The target was the acyl carrier protein of a Pseudomonadota bacterium.

Target sequence: MTVKPTESDLRQLIAGVVNREIGLLTPETSLQDALCIDSIDVLRLLAAAEQRYGIHIADEEMVELRCYGDLLGLLGIRTPEPVS

Starting minibinder sequence: SREERAIREVGERLEEIERELERFPSDEVAQTVETLAIGLERLDRAYERVRRDPRASRRERRRARRRALEILLDLLRFLERFLEEKRREGGAQ

This is the structural model for those sequences.
Amino acid sequence: MTVKPTESDLRQLIAGVVNREIGLLTPETSLQDALCIDSIDVLRLLAAAEQRYGIHIADEEMVELRCYGDLLGLLGIRTPEPVS
Amino acid sequence: SREERAIREVGERLEEIERELERFPSDEVAQTVETLAIGLERLDRAYERVRRDPRASRRERRRARRRALEILLDLLRFLERFLEEKRREGGAQ
Repeated sequence: MTVKPTESDLRQLIAGVVNREIGLLTPETSLQDALCIDSIDVLRLLAAAEQRYGIHIADEEMVELRCYGDLLGLLGIRTPEPVS
Repeated sequence: SREERAIREVGERLEEIERELERFPSDEVAQTVETLAIGLERLDRAYERVRRDPRASRRERRRARRRALEILLDLLRFLERFLEEKRREGGAQ
């Protein structure tokens, strides 16, 4: 049974993959540099997301993935934030 | 190009480290190597698709090469640290 992708659920998924608390995330937050996660963790995150949300992430999408906002876009998550 | 040569050299170094990791068999090492292999295959497929696309501009091809190299270097840094950690655990621990 797959889960609907929401920002709250995604944050929990990220925290679980990296096994630590995740601080403030903005669309510009770098997955590797700002979150200090290794490239291997990004690969693990993508696999976990595909399984949990029942989606397929294309190889080209994986290669172009840099920031949290990119991941939100891939998952179709829209954040109703008044500032951004 | 220089970037294409660098991509090959980093790939060869990654393969070398994978072979060295065979000296430290464990579920953790096996899972890590499998994750890496799948990711490298995906990266290769994405890069090859740009390389073979007759509609791709020189700018797009250059961008793809630089991005592929960037990802490979990040994976190399991780794998070098991972190997050193396993050597330390096996030798001194």

Every structure and every change in binding described here came from computation, not measurement.

## Round 1: Arg67Leu and Ile71Arg

On binder helix 3, Arg67 and Ile71 both rested against target Val63. Arg67 also hydrogen-bonded to the backbone of target Val63 and Leu65, beside the like-charged Arg66. Mutating them to leucine and arginine left predicted affinity about unchanged.

Leu67 kept the Val63 contact, while Arg71 inherited the backbone bonds and the positive neighbor. The arginine's job had apparently just moved one turn along the helix. The starting design was retained.

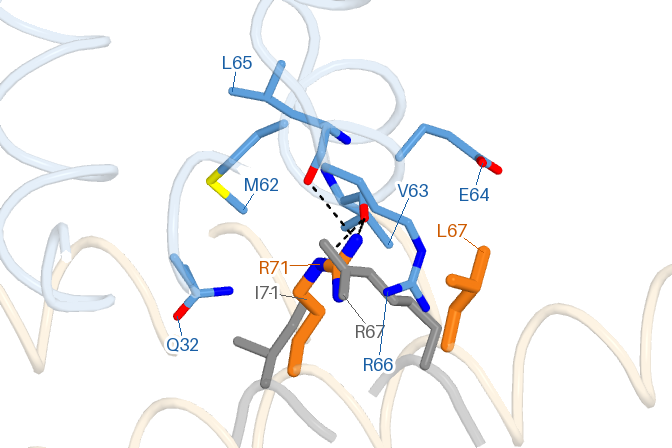
Arg67Leu and Ile71Arg near target Val63, Leu65 and Arg66, with old side chains gray, new ones orange and target residues blue. Each close-up shows one of several predicted models, with close polar atoms joined by dashes; some don't hold up in repeat predictions, and the text doesn't count them.

## Round 2: Arg49His and Phe78Met

Arg49, on binder helix 2, formed a salt bridge with target Glu60, and Phe78, on helix 3, lay against target Asp38 and Ile40. Next to the best design so far, the variant was predicted to bind worse, and it was dropped.

His49 offered Glu60 a hydrogen bond in place of the salt bridge, while Met78 touched the same partners as before. Losing either the charge pair or the broad aromatic ring could have been responsible.

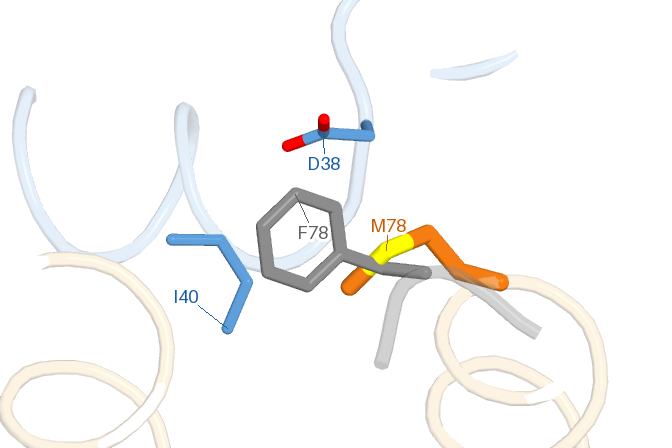
Phe78Met beside target Asp38 and Ile40.

## Round 3: Leu36His and Glu70Asp

Leu36 on helix 2 only grazed target Ile40, while Glu70 on helix 3 paired with target Arg66. I'd call these mutations a heavy loss for predicted binding, and neither was kept.

The variant could not be placed reliably on the target, leaving no contacts to inspect. Histidine may have been too polar for its surroundings, or aspartate too short to reach Arg66.

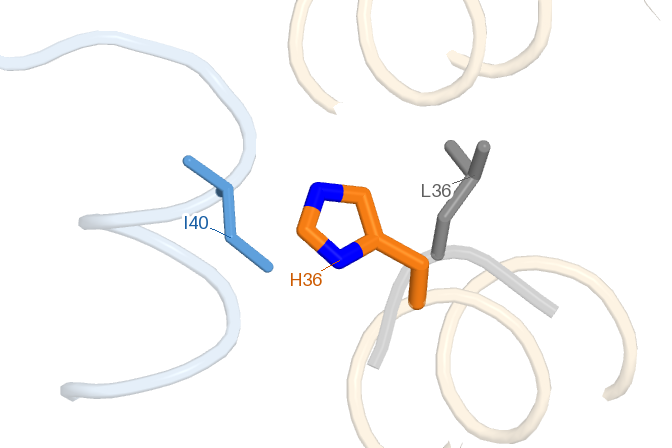
Leu36His next to target Ile40.

## Round 4: Leu36Asp and Arg42Met

Both mutations fell on helix 2. Leu36 skimmed target Ile40, whereas Arg42 formed a salt bridge with target Asp59, leaned on Met62 and hydrogen-bonded to the Ile57 backbone. The pair sharply lowered predicted affinity and was discarded.

No trustworthy model of the complex emerged. Methionine could supply neither arginine's charge nor its hydrogen bond donors, and aspartate put a charge near a hydrophobic residue, so either might have hurt.

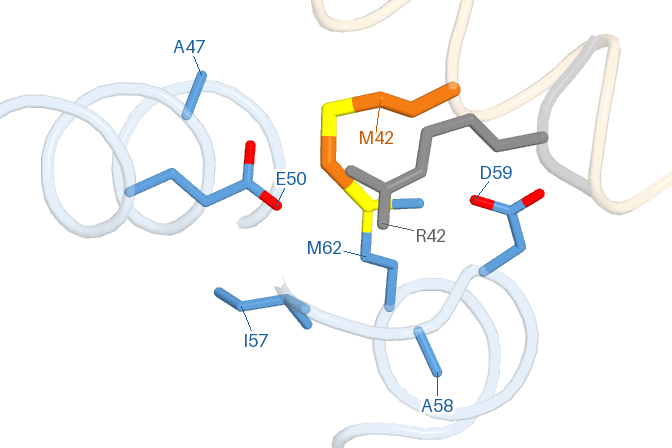
Arg42Met among target Ile57, Asp59 and Met62.

## Round 5: Thr32Tyr and Ala46Pro

On helix 2, Thr32 hydrogen-bonded to target Arg44, and Ala46 touched target Asp59. Compared with the best design so far, this variant was expected to bind far worse and was set aside.

Its position on the target was uncertain. Proline lacks the backbone hydrogen that a helix relies on, making it a natural suspect, though tyrosine may also have been too bulky.

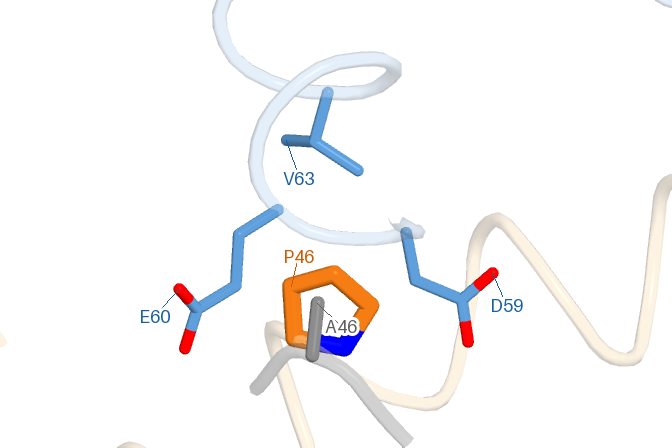
Ala46Pro near target Asp59, Glu60 and Val63.

## Round 6: Gly39Thr and Leu43Met

In the middle of helix 2, binder Gly39 lightly touched target Leu43 and Met62, and the binder's own Leu43 brushed target Met62 and Val63. The mutations proved a major loser for modelled binding and were rejected.

No dependable bound arrangement was found. Glycine may have allowed a close approach that branched threonine blocked, but the methionine's effect could not be separated out.

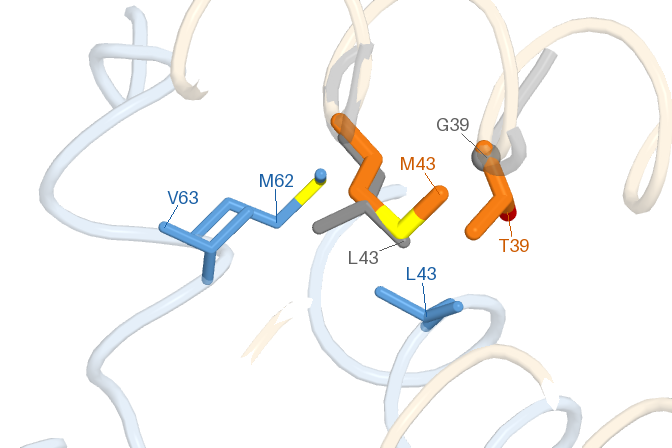
Binder mutations Gly39Thr and Leu43Met with target Leu43, Met62 and Val63.

## Round 7: Thr35Tyr and Ile71Tyr

Thr35 on helix 2 nestled against target Ile40 and Leu43, and Ile71 on helix 3 against target Val63. Placing tyrosine at both positions lowered predicted affinity, so the starting design stood.

Tyr35 additionally reached target Arg44, and Tyr71 shifted to target Met62. Meanwhile, binder Thr32 lost its hydrogen bond to Arg44, and binder Arg81 its salt bridge to target Asp38. The larger rings seemed to gain packing at the expense of polar contacts.

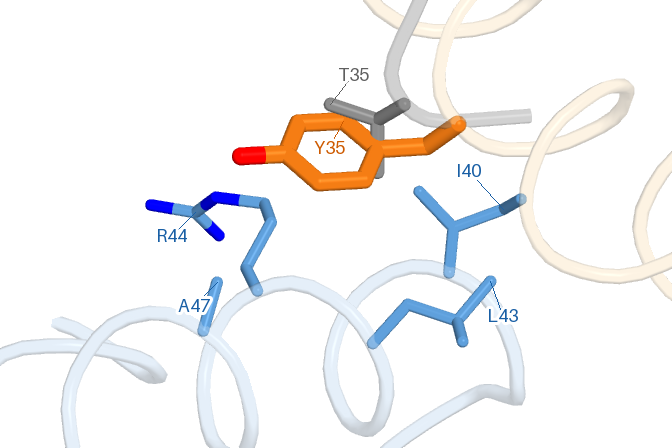
Thr35Tyr with target Ile40, Leu43 and Arg44.

## Round 8: Thr32Ser and Arg42Tyr

On helix 2, Thr32 bonded to target Arg44, while Arg42 engaged target Ile57, Asp59 and Met62. Against the best design so far, the variant's computed binding was far worse, and it went no further.

Its placement was too uncertain to reveal contacts. As in round 4, a large loss accompanied the removal of Arg42, suggesting an anchoring role, although neither round changed that residue alone.

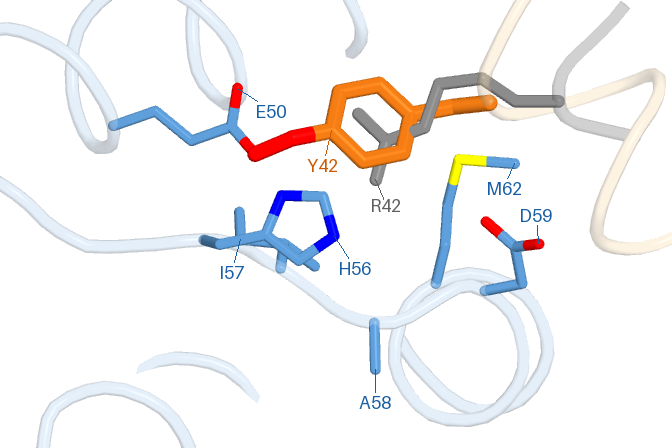
Arg42Tyr near target Ile57, Ala58, Asp59 and Met62.

## Round 9: Gln31Glu and Ala46Tyr

Gln31 had no lasting contact with the target, and Ala46, further along helix 2, touched target Asp59. I'd call this pair a winner for predicted binding, and both mutations were carried forward.

Glu31 formed a salt bridge with target Arg44, and Tyr46 spread across target Glu60 and Val63. Binder Arg42 gained a hydrogen bond to the backbone of target Ala58, and binder Asp74 one to target Ser39. Better charge matching, broader packing or both could have explained the gain.

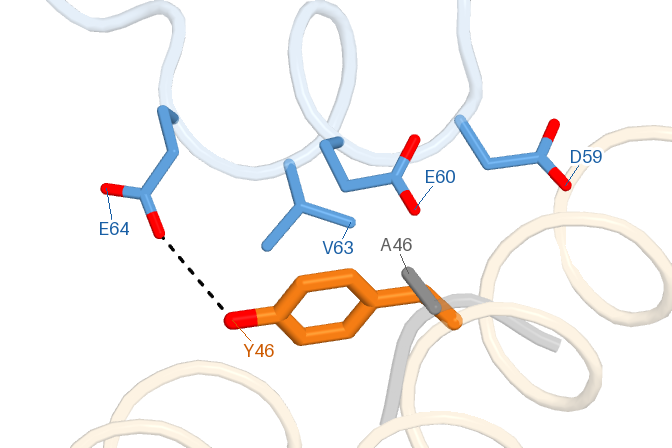
Ala46Tyr alongside target Asp59, Glu60 and Val63.

## Round 10: Thr35Tyr and Asp74Thr

In the updated design, Thr35 on helix 2 still met target Ile40 and Leu43, and Asp74 on helix 3 hydrogen-bonded to target Gln32 and Ser39. These mutations reduced modelled affinity and were not adopted.

Thr74 hardly reached either partner. Tyr35 again pressed on target Arg44, and the same polar contacts of binder Thr32 and Arg81 vanished as in round 7. That repetition pointed to crowding by the tyrosine.

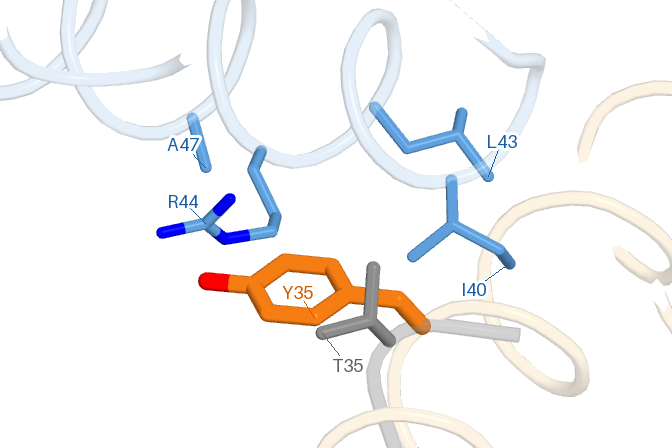
Thr35Tyr amid target Ile40, Leu43, Arg44 and Ala47.

## Round 11: Thr35Gln and Arg63Lys

Binder Thr35 sat against target Ile40 and Leu43. Arg63 on helix 3, initially paired with target Glu64, by now had no stable partner. Next to the best design so far, the variant was predicted to bind worse and was dropped.

Gln35 left the hydrophobic patch for target Arg44, Lys63 made no consistent contact, and binder Asp74 lost its bond to target Ser39. Compact threonine, with its methyl group, probably suited the patch better than a long polar side chain.

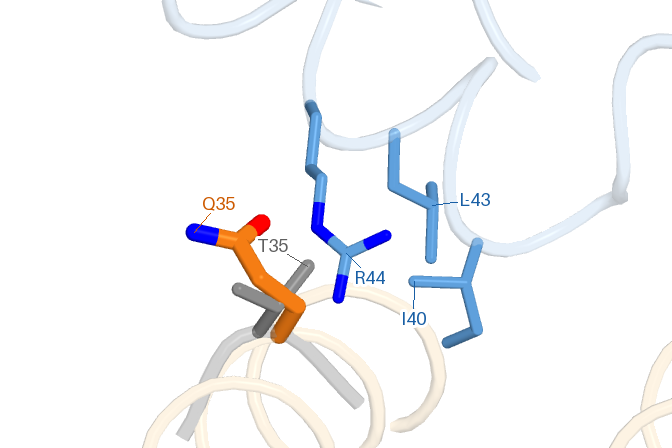
Thr35Gln beside target Ile40, Leu43 and Arg44.

## Round 12: Asp74Met and Leu75His

On helix 3, Asp74 hydrogen-bonded to target Gln32 and Ser39, while Leu75 lay against target Ser39 and Ile40. The pair came out a winner for computed binding and joined the best design so far.

Met74 rested on Gln32 and made a backbone hydrogen bond with Ser39. His75 hydrogen-bonded to Ser39 and reached target Leu43, while binder Thr32 gained contact with target Ile40. The neighbors seemed to trade roles, with position 74 now supplying packing and 75 a polar side chain, though neither could be credited alone.

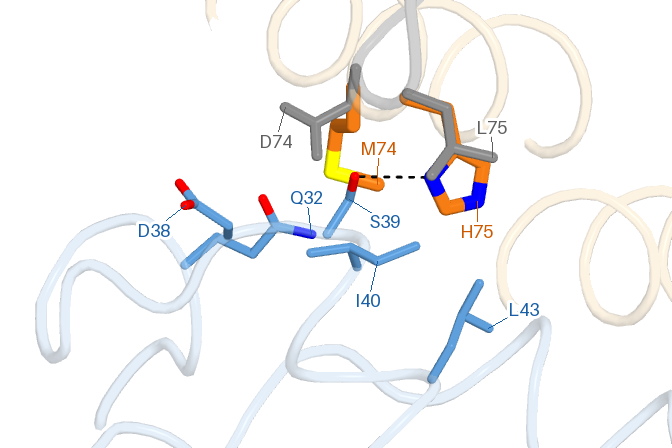
Asp74Met and Leu75His with target Gln32, Ser39, Ile40 and Leu43.

## Round 13: Thr32Val and Glu80Leu

Thr32 on helix 2 touched target Ile40 and bonded to target Arg44, whereas Glu80 on helix 3 had no regular target partner. The mutations greatly lowered predicted affinity and were discarded.

Val32 kept the packing but lacked the hydroxyl for the hydrogen bond. Binder Glu70 also lost its salt bridge to target Arg66, and binder Met74 its backbone bond with target Ser39. The missing hydroxyl was a plausible cause, but Leu80, though it did not engage the target, might have acted indirectly.

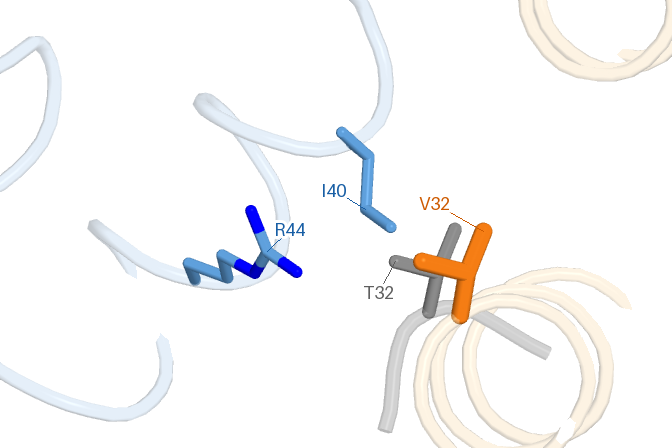
Thr32Val near target Ile40 and Arg44.

## Round 14: Arg52Gly and Glu80Leu

Neither Arg52 on helix 2 nor Glu80 on helix 3 consistently touched the target. Relative to the best design so far, the variant was expected to bind far worse and was rejected.

The new residues made no lasting contacts either, and the loss of binder Met74's backbone bond with target Ser39 hardly explained so large a drop. Glycine may have loosened its helix, and Glu80Leu, shared with round 13, also came under suspicion.

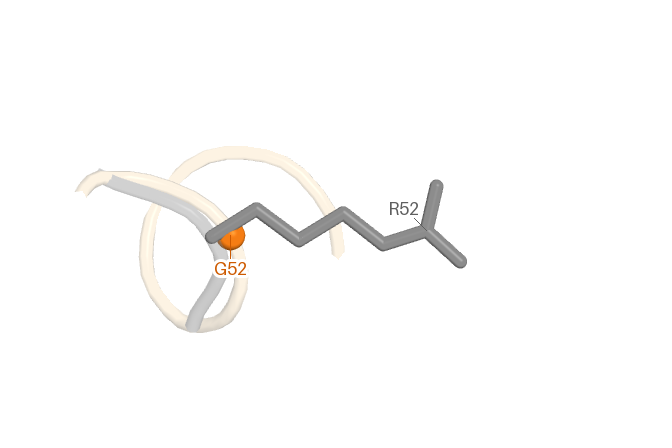
Arg52Gly, with no target residue close enough to show.

## Round 15: Gly11Ser and Glu48Gln

Gly11 on helix 1 and Glu48 on helix 2 both lacked stable target contacts. I'd call their replacement neutral for predicted binding, and the best design so far stayed as it was.

Ser11 and Gln48 were likewise uninvolved in the interface, which probably explained the tolerance.

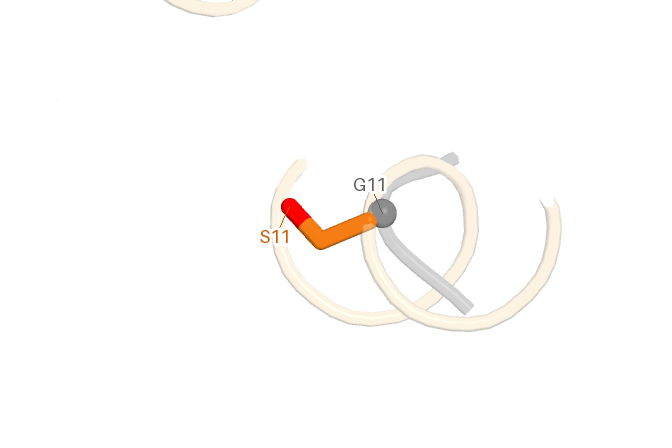
Gly11Ser, with no target residue within drawing range.

## Round 16: Glu15Asp and Ile17Thr

Glu15 and Ile17, both on helix 1, had no persistent contact with the target. The mutations kept predicted affinity about the same and were not carried forward.

Asp15 and Thr17 found no target partners either, consistent with helix 1 playing little direct part in recognition.

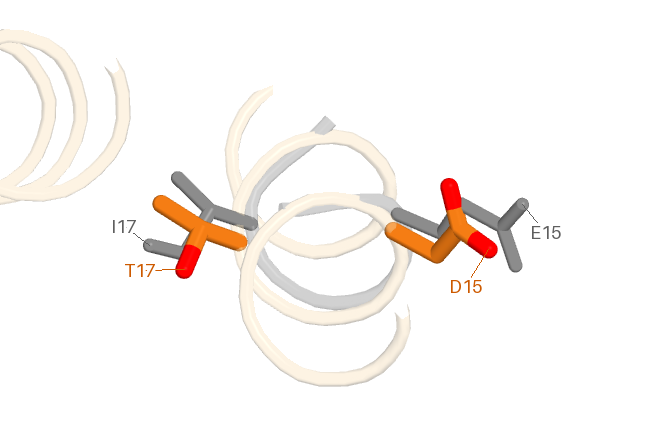
Glu15Asp and Ile17Thr, with no target residue near enough to appear.

## The final design and its lessons

The best design overall came from round 12. It carried Gln31Glu, Ala46Tyr, Asp74Met and Leu75His, had a confidently modelled interface, and was predicted to bind better than the starting design.

Final sequence: SREERAIREVGERLEEIERELERFPSDEVAETVETLAIGLERLDRYYERVRRDPRASRRERRRARRRALEILLMHLRFLERFLEEKRREGGAQ

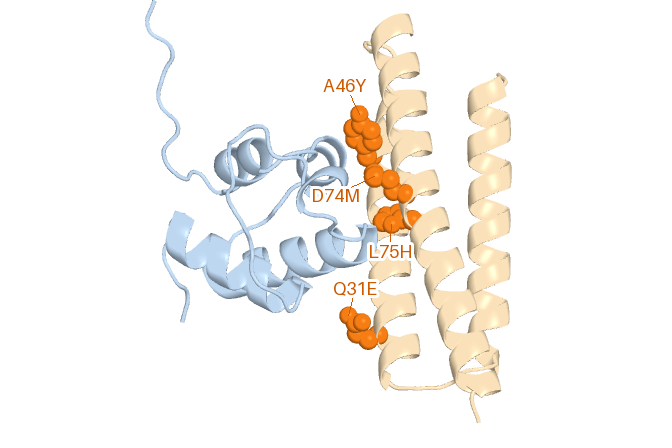
The final complex, with the target pale blue, the binder pale orange and the side chains that differ from the start as orange spheres.

The predictions favored a binder whose helices 2 and 3 matched the target's charges. Binder Arg42 and Arg45 paired with target Asp59, Arg49 with target Glu60, and Arg81 with target Asp38, while binder Glu31 and Glu70 met target Arg44 and Arg66. Arginine also suited the target's exposed backbone, from position 42 and from either 67 or 71.

Around the target's hydrophobic Ile40, Leu43 and Met62, the preferred designs kept small binder residues: hydroxyl-bearing Thr32, compact Thr35 and Gly39. Larger ones fitted elsewhere, with Tyr46 and Ile71 on target Val63, Met74 on target Gln32, hydrogen-bonding His75 at target Ser39, and Phe78 over target Asp38 and Ile40.

Because mutations always came in pairs, warnings about single positions remained inferences. Within that limit, the predictions argued against replacing Arg42 or Thr32, enlarging position 35 or 39, making Leu36 polar, introducing proline or glycine into helix 2, and exchanging Glu80 for leucine.